Tuning a minibinder against Halolactibacillus ElaA

The binder covered a patch of the ElaA protein from Halolactibacillus made of an exposed strand and nearby loops, where aromatic side chains sat among acidic ones. Structures and outcomes were both computed, with each mutation's effect inferred from how a model rated the predicted interface.

Target sequence: MSWHVKTFQDLSPHKWYEIAKLRSDVFIVEQTSAYHEFDDLDQQSLHLYYEDEGKVVSYCRIIPEGYVYSEATISRVIVKKSHRKTGLGKQLLKRAVEVASEADTKSIQIQAEQYLTEFYQGFGFEVISEPYLDCDIYHVDMIRRRKDVSSQTI

Starting binder sequence: MSLLEQARRHLRPGMRRLPLPRGLAELIERRRDYLRSDGELKAFSREVMRLFPDIERVKIFQDSRGNIAFVFRVREGPMLASIERQ

In silico complex, binder last:
């Protein structure tokens, strides 16, 4: 039972297949949304996940600065139904923020489903947009700003 | 922040903005007077995804005056469109 952070290259084919299947089950089948789940960003991403009995039960991807936004971003946030309401979602986001912010030297911007705004605010994210529609679901943009670490950065 | 400025924040860095396909531009014009309600916007998003299978994502931004900005994404880059009211 453990947390993992892997580059795309460090994922075994079996682990990548498991992650891809999980994402399809959640974002296509469970959400009944017809959109392009695989967007060529996975190859450039870190893959953060928790295993229970050798199975991925929570997951997100972390995309570096410059691919989607100037800031790093976190997306494809999943907790399996069997493990929901166990605090695993909070643990996932805490670790994702630690990884993506690189010791608070980098800002993170996300597209948050509007109903999860308060959840993300608990990790230092603040809303920076009005609501907008993305594939039938309203979202807001949120940013977690890096820390000022020297006077040279003002 | 203007509606178009908000939408432009959803264009990927470094990618060139693409022109709309003629069919998509025509669809937007046919729907111009009807895209106001939440249900109409959602139905439009689904219609675009069905008619233009190369479009990977549709984002729709609306202000209190009913103006709309769209971001459509294909593999090669983003496309931007808008509807201005009054």
């Amino acid at each position: 039972m453990s947390w993992h952070v892997k580059t795309f290259q460090d994922l075994s084919p079996h682990k990548w297949y498991e992650i891809a299947k999980l994402r399809s089950d959640v974002f296509i089948v469970e959400q009944t949304s017809a959109y392009h789940e695989f967007d060529d960003l996975d190859q450039q991403s870190l893959h953060l996940y928790y295993e229970d009995e050798g199975k991925v039960v929570s997951y997100c991807r972390i995309i570096p600065e410059g691919y989607v936004y100037s800031e790093a971003t976190i997306s494809r946030v999943i907790v399996k139904k069997s493990h929901r309401k166990t605090g695993l979602g909070k643990q996932l986001l805490k670790r994702a923020v630690e990884v993506a912010s690189e010791a608070d030297t980098k800002s993170i911007q996300i597209q948050a489903e509007q109903y999860l705004t308060e959840f993300y605010q608990g990790f230092g994210f603040e809303v920076i947009s009005e609501p907008y529609l993305d594939c039938d679901i309203y979202h807001v943009d949120m940013i977690r700003r890096r820390k000022d670490v020297s006077s040279q950065t003002i | 922040m203007s509606l178009l400025e908000q939408a432009r924040r959803h264009l990927r860095p470094g990618m060139r903005r693409l022109p709309l396909p003629r069919g998509l531009a025509e669809l937007i014009e046919r729907r111009r007077d009807y895209l106001r309600s939440d249900g109409e916007l959602k139905a439009f998003s689904r219609e675009v995804m069905r008619l233009f299978p190369d479009i990977e994502r549709v984002k729709i931004f609306q202000d209190s005056r009913g103006n709309i900005a769209f971001v459509f994404r294909v593999r090669e880059g983003p496309m931007l469109a808008s509807i201005e009211r009054q």

The starting design, an 86-residue minibinder, paired its first strand with the target's strand, while its first and third helices and its loops touched the surrounding surface. Each round mutated the best binder so far, called the incumbent.

In round 1, histidine 10 to valine, proline 13 to serine, leucine 41 to tyrosine and isoleucine 60 to valine were predicted to weaken binding greatly. No reliable pose emerged. Binder His10, in the first helix, had packed on target Tyr132 and hydrogen-bonded to target Asp141. Valine cannot make that bond, though any of the mutations could have contributed.

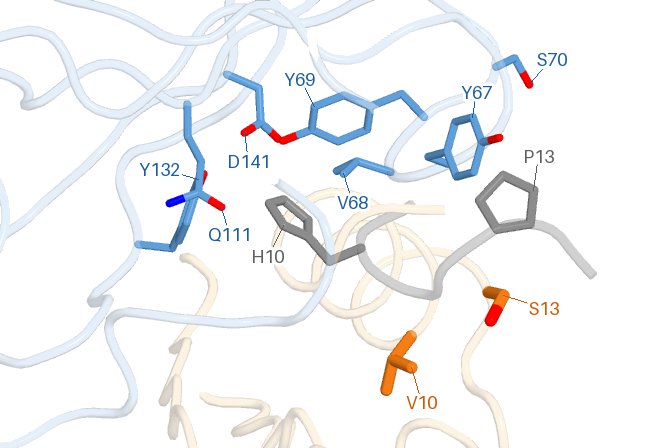
Proline 13 to serine and histidine 10 to valine, laid onto the earlier pose near target Val68, Tyr69, Tyr132 and Asp141, with old side chains gray, new ones orange and target residues blue. Dashes in these pictures mark polar contacts in a single prediction; some don't hold up in repeat predictions, and the text doesn't count them.

Round 2 combined arginine 12 to phenylalanine, arginine 57 to phenylalanine and isoleucine 60 to methionine, and predicted affinity came out far behind the incumbent's. The model could not place this variant confidently. Arg57, on the binder's first strand, had formed a salt bridge with target Asp134, which an uncharged ring cannot replace.

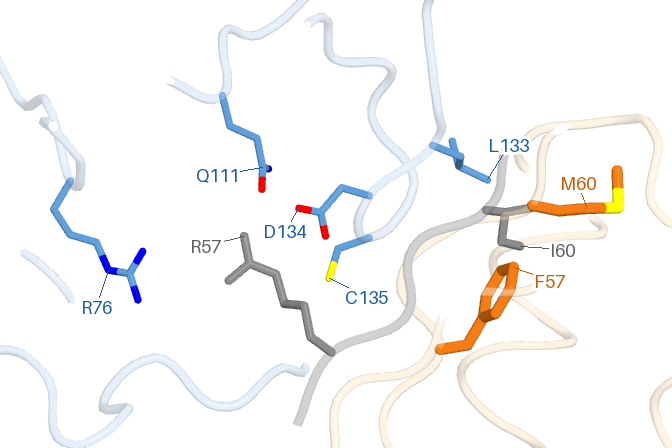
Arginine 57 to phenylalanine and isoleucine 60 to methionine, overlaid on the earlier pose by target Arg76, Leu133 and Asp134.

In round 3, aspartate 38 to glycine, isoleucine 55 to valine, isoleucine 60 to leucine and arginine 75 to glycine were likely detrimental to binding. Binder Leu60 kept the backbone pairing and packing with target Leu133. The glycines, however, gave up a hydrogen bond to target Tyr138 and a salt bridge with target Asp40, plausibly the costlier changes.

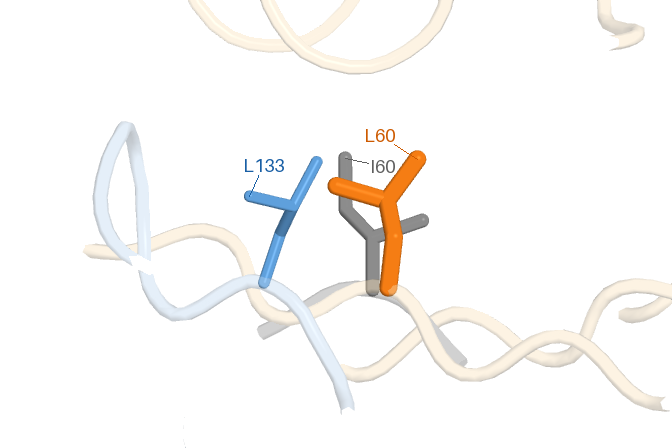
Isoleucine 60 to leucine beside target Leu133.

Round 4 tried leucine 41 to phenylalanine, arginine 73 to leucine and arginine 75 to methionine, which weakened predicted binding. The ring at binder position 41 only grazed target Leu133. In a binder loop, Met75 still rested against target Asp40 but had no charge to pair with it.

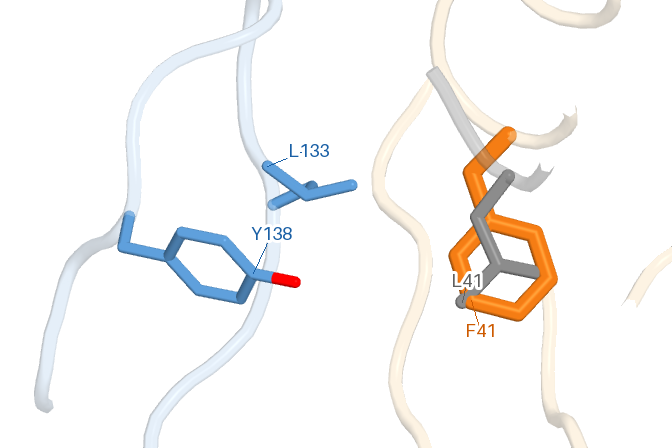
Leucine 41 to phenylalanine near target Leu133 and Tyr138.

With proline 13 to glutamine, lysine 42 to glutamine, valine 58 to isoleucine and phenylalanine 61 to tyrosine, round 5 came out behind in predicted affinity. Binder Ile58 gained packing and a backbone hydrogen bond with target Cys135. But binder Gln13 let go of target Gly66, Val68 and Tyr69, Gln42 lost target Tyr138, and the bonds to target Gln111 and Asp40 disappeared. These losses may have outweighed the gain.

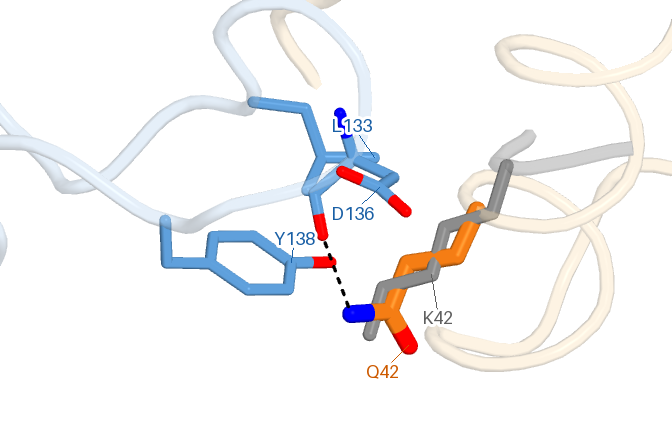
Lysine 42 to glutamine near target Leu133, Asp136 and Tyr138.

In round 6, histidine 10 to phenylalanine, arginine 57 to aspartate and phenylalanine 61 to histidine were likely very detrimental. No dependable pose was found. Binder Asp57 would face target Asp134 with a like charge, and Phe10 would offer a ring without histidine's hydrogen bond.

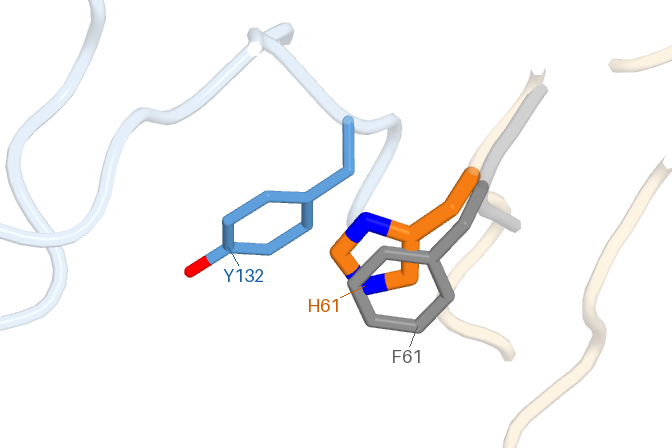
Phenylalanine 61 to histidine, set onto the earlier pose next to target Tyr132.

Round 7 brought histidine 10 to methionine, arginine 57 to tyrosine and valine 58 to isoleucine, and predicted binding weakened sharply. The pose was again uncertain. Neither binder Met10 nor Tyr57 could be expected to reproduce the original interactions with target Asp141 and Asp134.

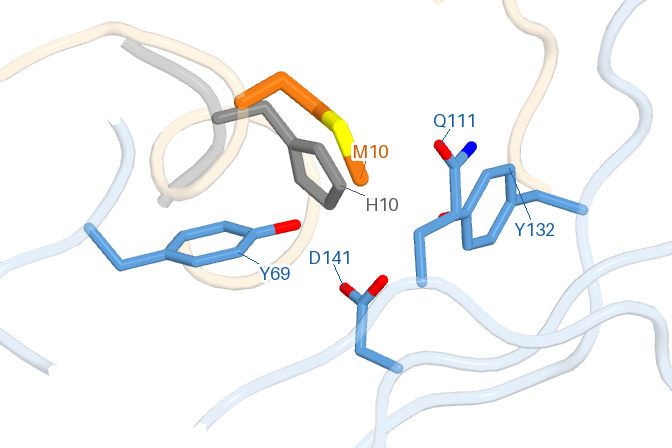
Histidine 10 to methionine near target Gln111, Tyr132 and Asp141.

In round 8, proline 13 to methionine, aspartate 38 to tyrosine and arginine 46 to asparagine came out about even in predicted affinity, so the incumbent stayed. Binder Met13 packed on target Gly66, Tyr69 and Ser70, while Tyr38 covered target Leu133 and Tyr138 and bonded to the backbone of target Asp136. These contacts may have offset losses that included binder Arg46's salt bridge with that aspartate.

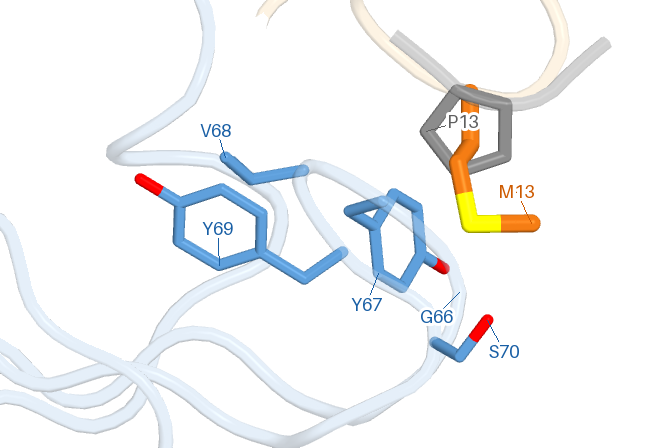
Proline 13 to methionine against the target loop from Gly66 to Ser70.

Round 9's arginine 12 to lysine, arginine 57 to lysine, isoleucine 60 to valine and phenylalanine 61 to tyrosine were likely highly detrimental. Although each was conservative, the model settled on no pose. Lysine kept the charge at binder position 57, so arginine's reach or shape may have mattered, but the other mutations clouded that inference.

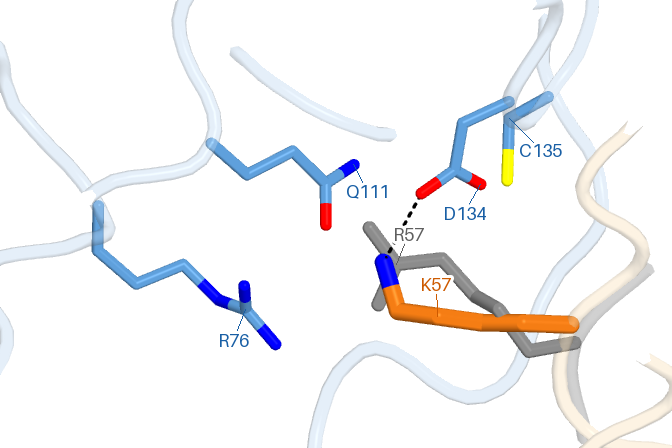
Arginine 57 to lysine near target Arg76, Asp134 and Cys135.

In round 10, proline 13 to threonine, lysine 42 to aspartate, arginine 57 to phenylalanine and lysine 59 to valine greatly weakened predicted binding. No trustworthy pose remained. The mutations stripped positive charge from beside target Asp134 and Asp136, and valine could not supply binder Lys59's hydrogen bond to target Gln111.

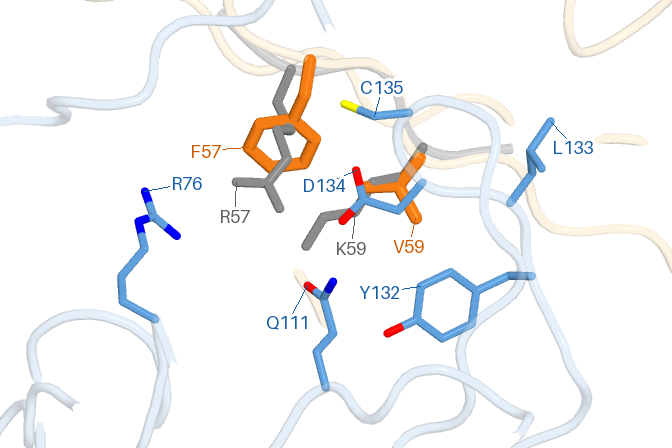
Arginine 57 to phenylalanine and lysine 59 to valine, placed on the earlier pose near target Gln111 and Asp134.

Round 11 paired phenylalanine 61 to histidine with arginine 73 to histidine, and predicted affinity fell behind. Binder His61 still packed on target Tyr132, but His10 lost its bond to target Asp141, which paired with binder Arg9 instead. The smaller, more polar ring may have unsettled this corner.

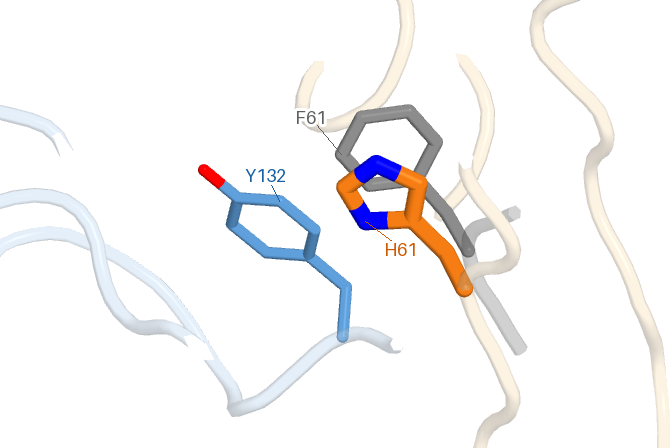
Phenylalanine 61 to histidine against target Tyr132.

In round 12, glutamine 6 to arginine, arginine 17 to leucine, glycine 39 to glutamate and valine 58 to isoleucine were likely beneficial, and the variant became the incumbent. Binder Arg6 packed on target Glu130 and bonded to the backbone of target Pro131. Where valine had hardly touched, binder Ile58 packed on target Cys135 and paired with its backbone, as in round 5, apparently extending the strand pairing. Binder positions 17 and 39 made no lasting contact.

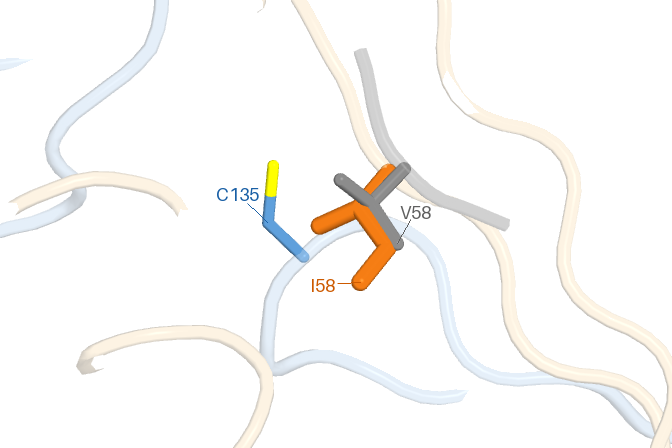
Valine 58 to isoleucine beside target Cys135.

Round 13 introduced leucine 41 to tyrosine, glutamate 56 to arginine and lysine 59 to arginine, which were predicted to weaken binding severely. The model offered no firm pose. Binder Glu56 had lain against target His36 and Lys59 against target Gln111 and Asp134, so the bulkier replacements may not have fitted.

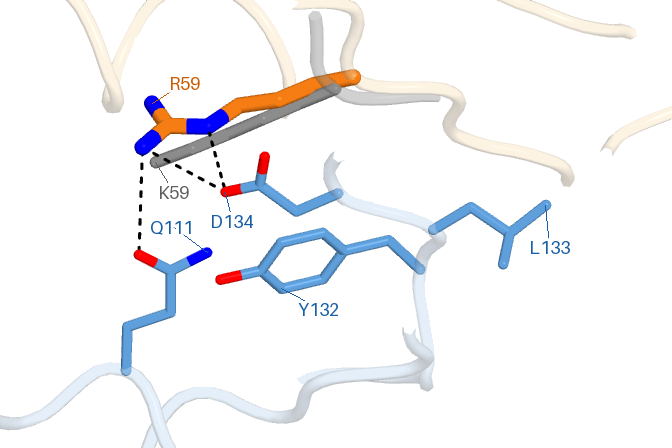
Lysine 59 to arginine near target Gln111 and Asp134.

In round 14, proline 13 to isoleucine with glutamate 56 to valine came out behind in predicted affinity. Binder Ile13 exchanged packing on target Val68 for Gly66 and Tyr69, and Val56 kept its contacts with target His36. The contacts did not explain the decline.

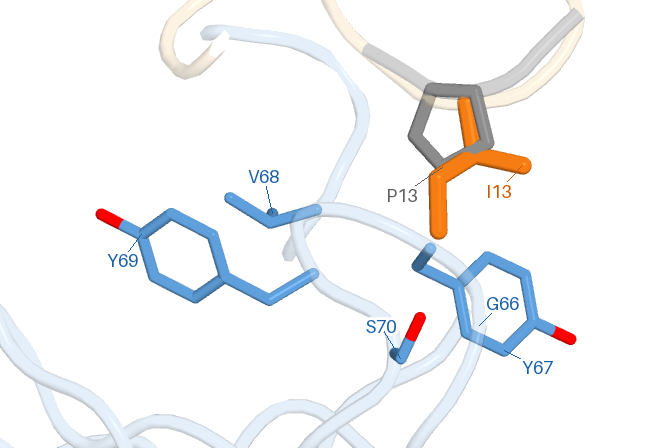
Proline 13 to isoleucine near target Gly66, Val68 and Tyr69.

Round 15's histidine 10 to alanine, aspartate 38 to asparagine, methionine 49 to arginine and glutamate 56 to arginine were likely very detrimental. Binder Asn38 preserved the contacts with target Tyr138, but Ala10 lost touch with the target and Arg56 lost the backbone bond to target His36. Binder Arg49 left target Tyr35 for a salt bridge with target Asp136, apparently too little compensation.

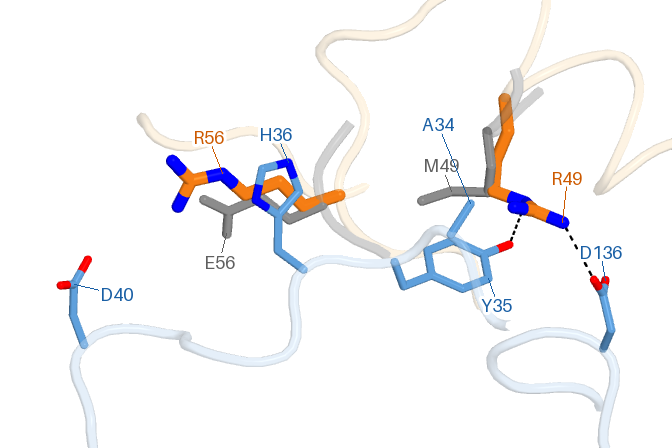
Glutamate 56 to arginine and methionine 49 to arginine near target Tyr35, His36 and Asp136.

In round 16, valine 71 to phenylalanine and proline 78 to alanine strengthened predicted binding and were carried forward. Neither position, in the binder's second and third strands, steadily touched the target. Elsewhere, contacts with target Val68, Gly66 and His36 were gained and packing on target Tyr138 and Cys135 was reduced. The effect was presumably indirect, through the binder's own fold.

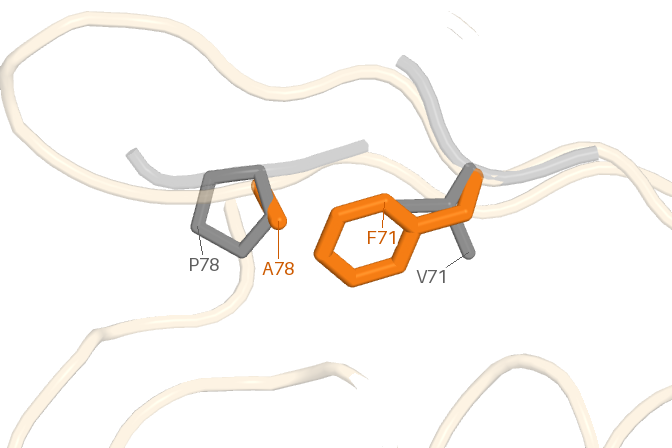
Valine 71 to phenylalanine and proline 78 to alanine, with no target residue close enough to draw.

Round 17 tested methionine 49 to phenylalanine, glutamate 56 to glutamine, lysine 59 to glycine and isoleucine 60 to threonine, and predicted affinity came out far behind. The binder could not be placed reliably. Its Gly59 had no side chain to reach target Gln111, and Thr60 would bring a polar group against hydrophobic target Leu133.

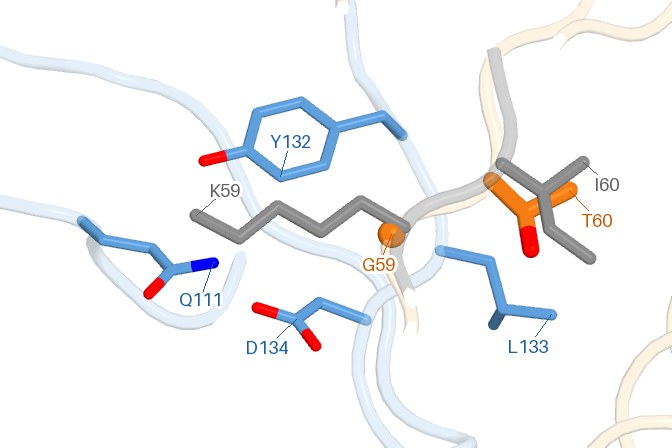
Lysine 59 to glycine and isoleucine 60 to threonine near target Gln111, Leu133 and Asp134.

In round 18, arginine 6 to glutamine, isoleucine 55 to valine and phenylalanine 61 to methionine were likely neutral, and none was kept. Binder Met61 still packed on target Tyr132, while Gln6 only brushed target Glu130 and His10 lost its bond to target Asp141. This suggested that neither Arg6 nor that bond was indispensable.

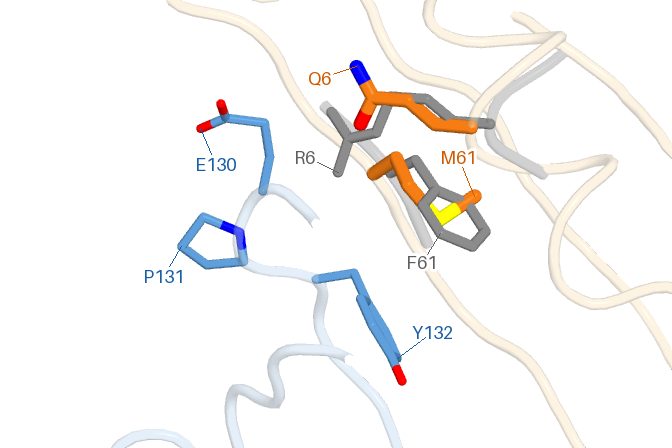
Arginine 6 to glutamine and phenylalanine 61 to methionine near target Glu130, Pro131 and Tyr132.

In round 19, proline 13 to valine, glutamine 62 to arginine and isoleucine 83 to valine strengthened predicted binding and gave a new incumbent. Binder Val13 kept packing on target Gly66 and Tyr69 and added a backbone hydrogen bond with target Val68, perhaps because valine has the amide hydrogen that proline lacks. Other replacements there had shown no such bond, so that alone was not enough. Binder Arg62 newly bonded to target Tyr138, Val83 made no steady contact, and Arg46 lost its salt bridge. The credit could not be divided.

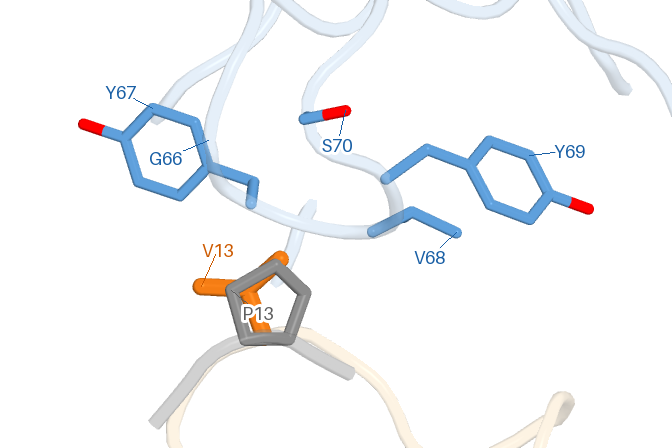
Proline 13 to valine along the target loop at Gly66, Val68 and Tyr69.

That variant, carrying the mutations of rounds 12, 16 and 19, was the best overall, with a confidently modelled interface and predicted binding far better than at the start.

Final binder sequence: MSLLERARRHLRVGMRLLPLPRGLAELIERRRDYLRSDEELKAFSREVMRLFPDIERIKIFRDSRGNIAFFFRVREGAMLASVERQ

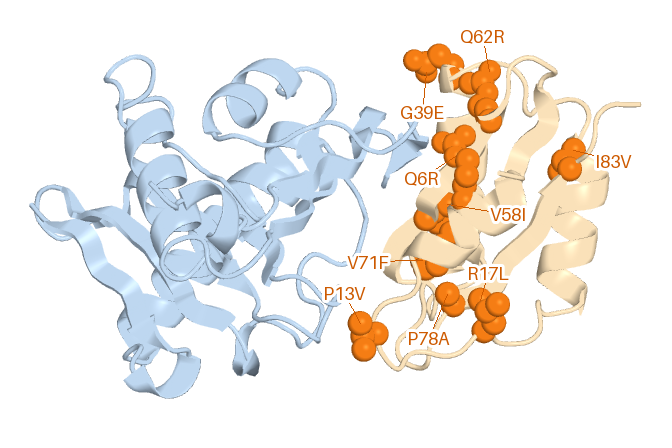
The final complex, with the target pale blue, the binder pale orange and side chains that differ from the start as orange spheres.

The predictions favored a binder strand paired with the backbone of target Leu133 and Cys135 through isoleucines at binder positions 60 and 58. Alongside them, they favored binder Arg57 and Lys59 facing target Asp134 and Gln111, Glu56 against target His36, Arg62 reaching target Tyr138, and phenylalanine or methionine at position 61 on target Tyr132. Around that strand, the preferred design set His10 by target Tyr132 and Asp141, Val13 on the loop at target Val68, Met49 on target Tyr35 and Arg75 opposite target Asp40.

The predictions argued against replacing binder His10, Arg57 or Lys59, since every such variant fared far worse, and against removing the charge at position 75 or putting a ring at position 41. Because mutations always came in groups, these preferences remained inferences about individual positions.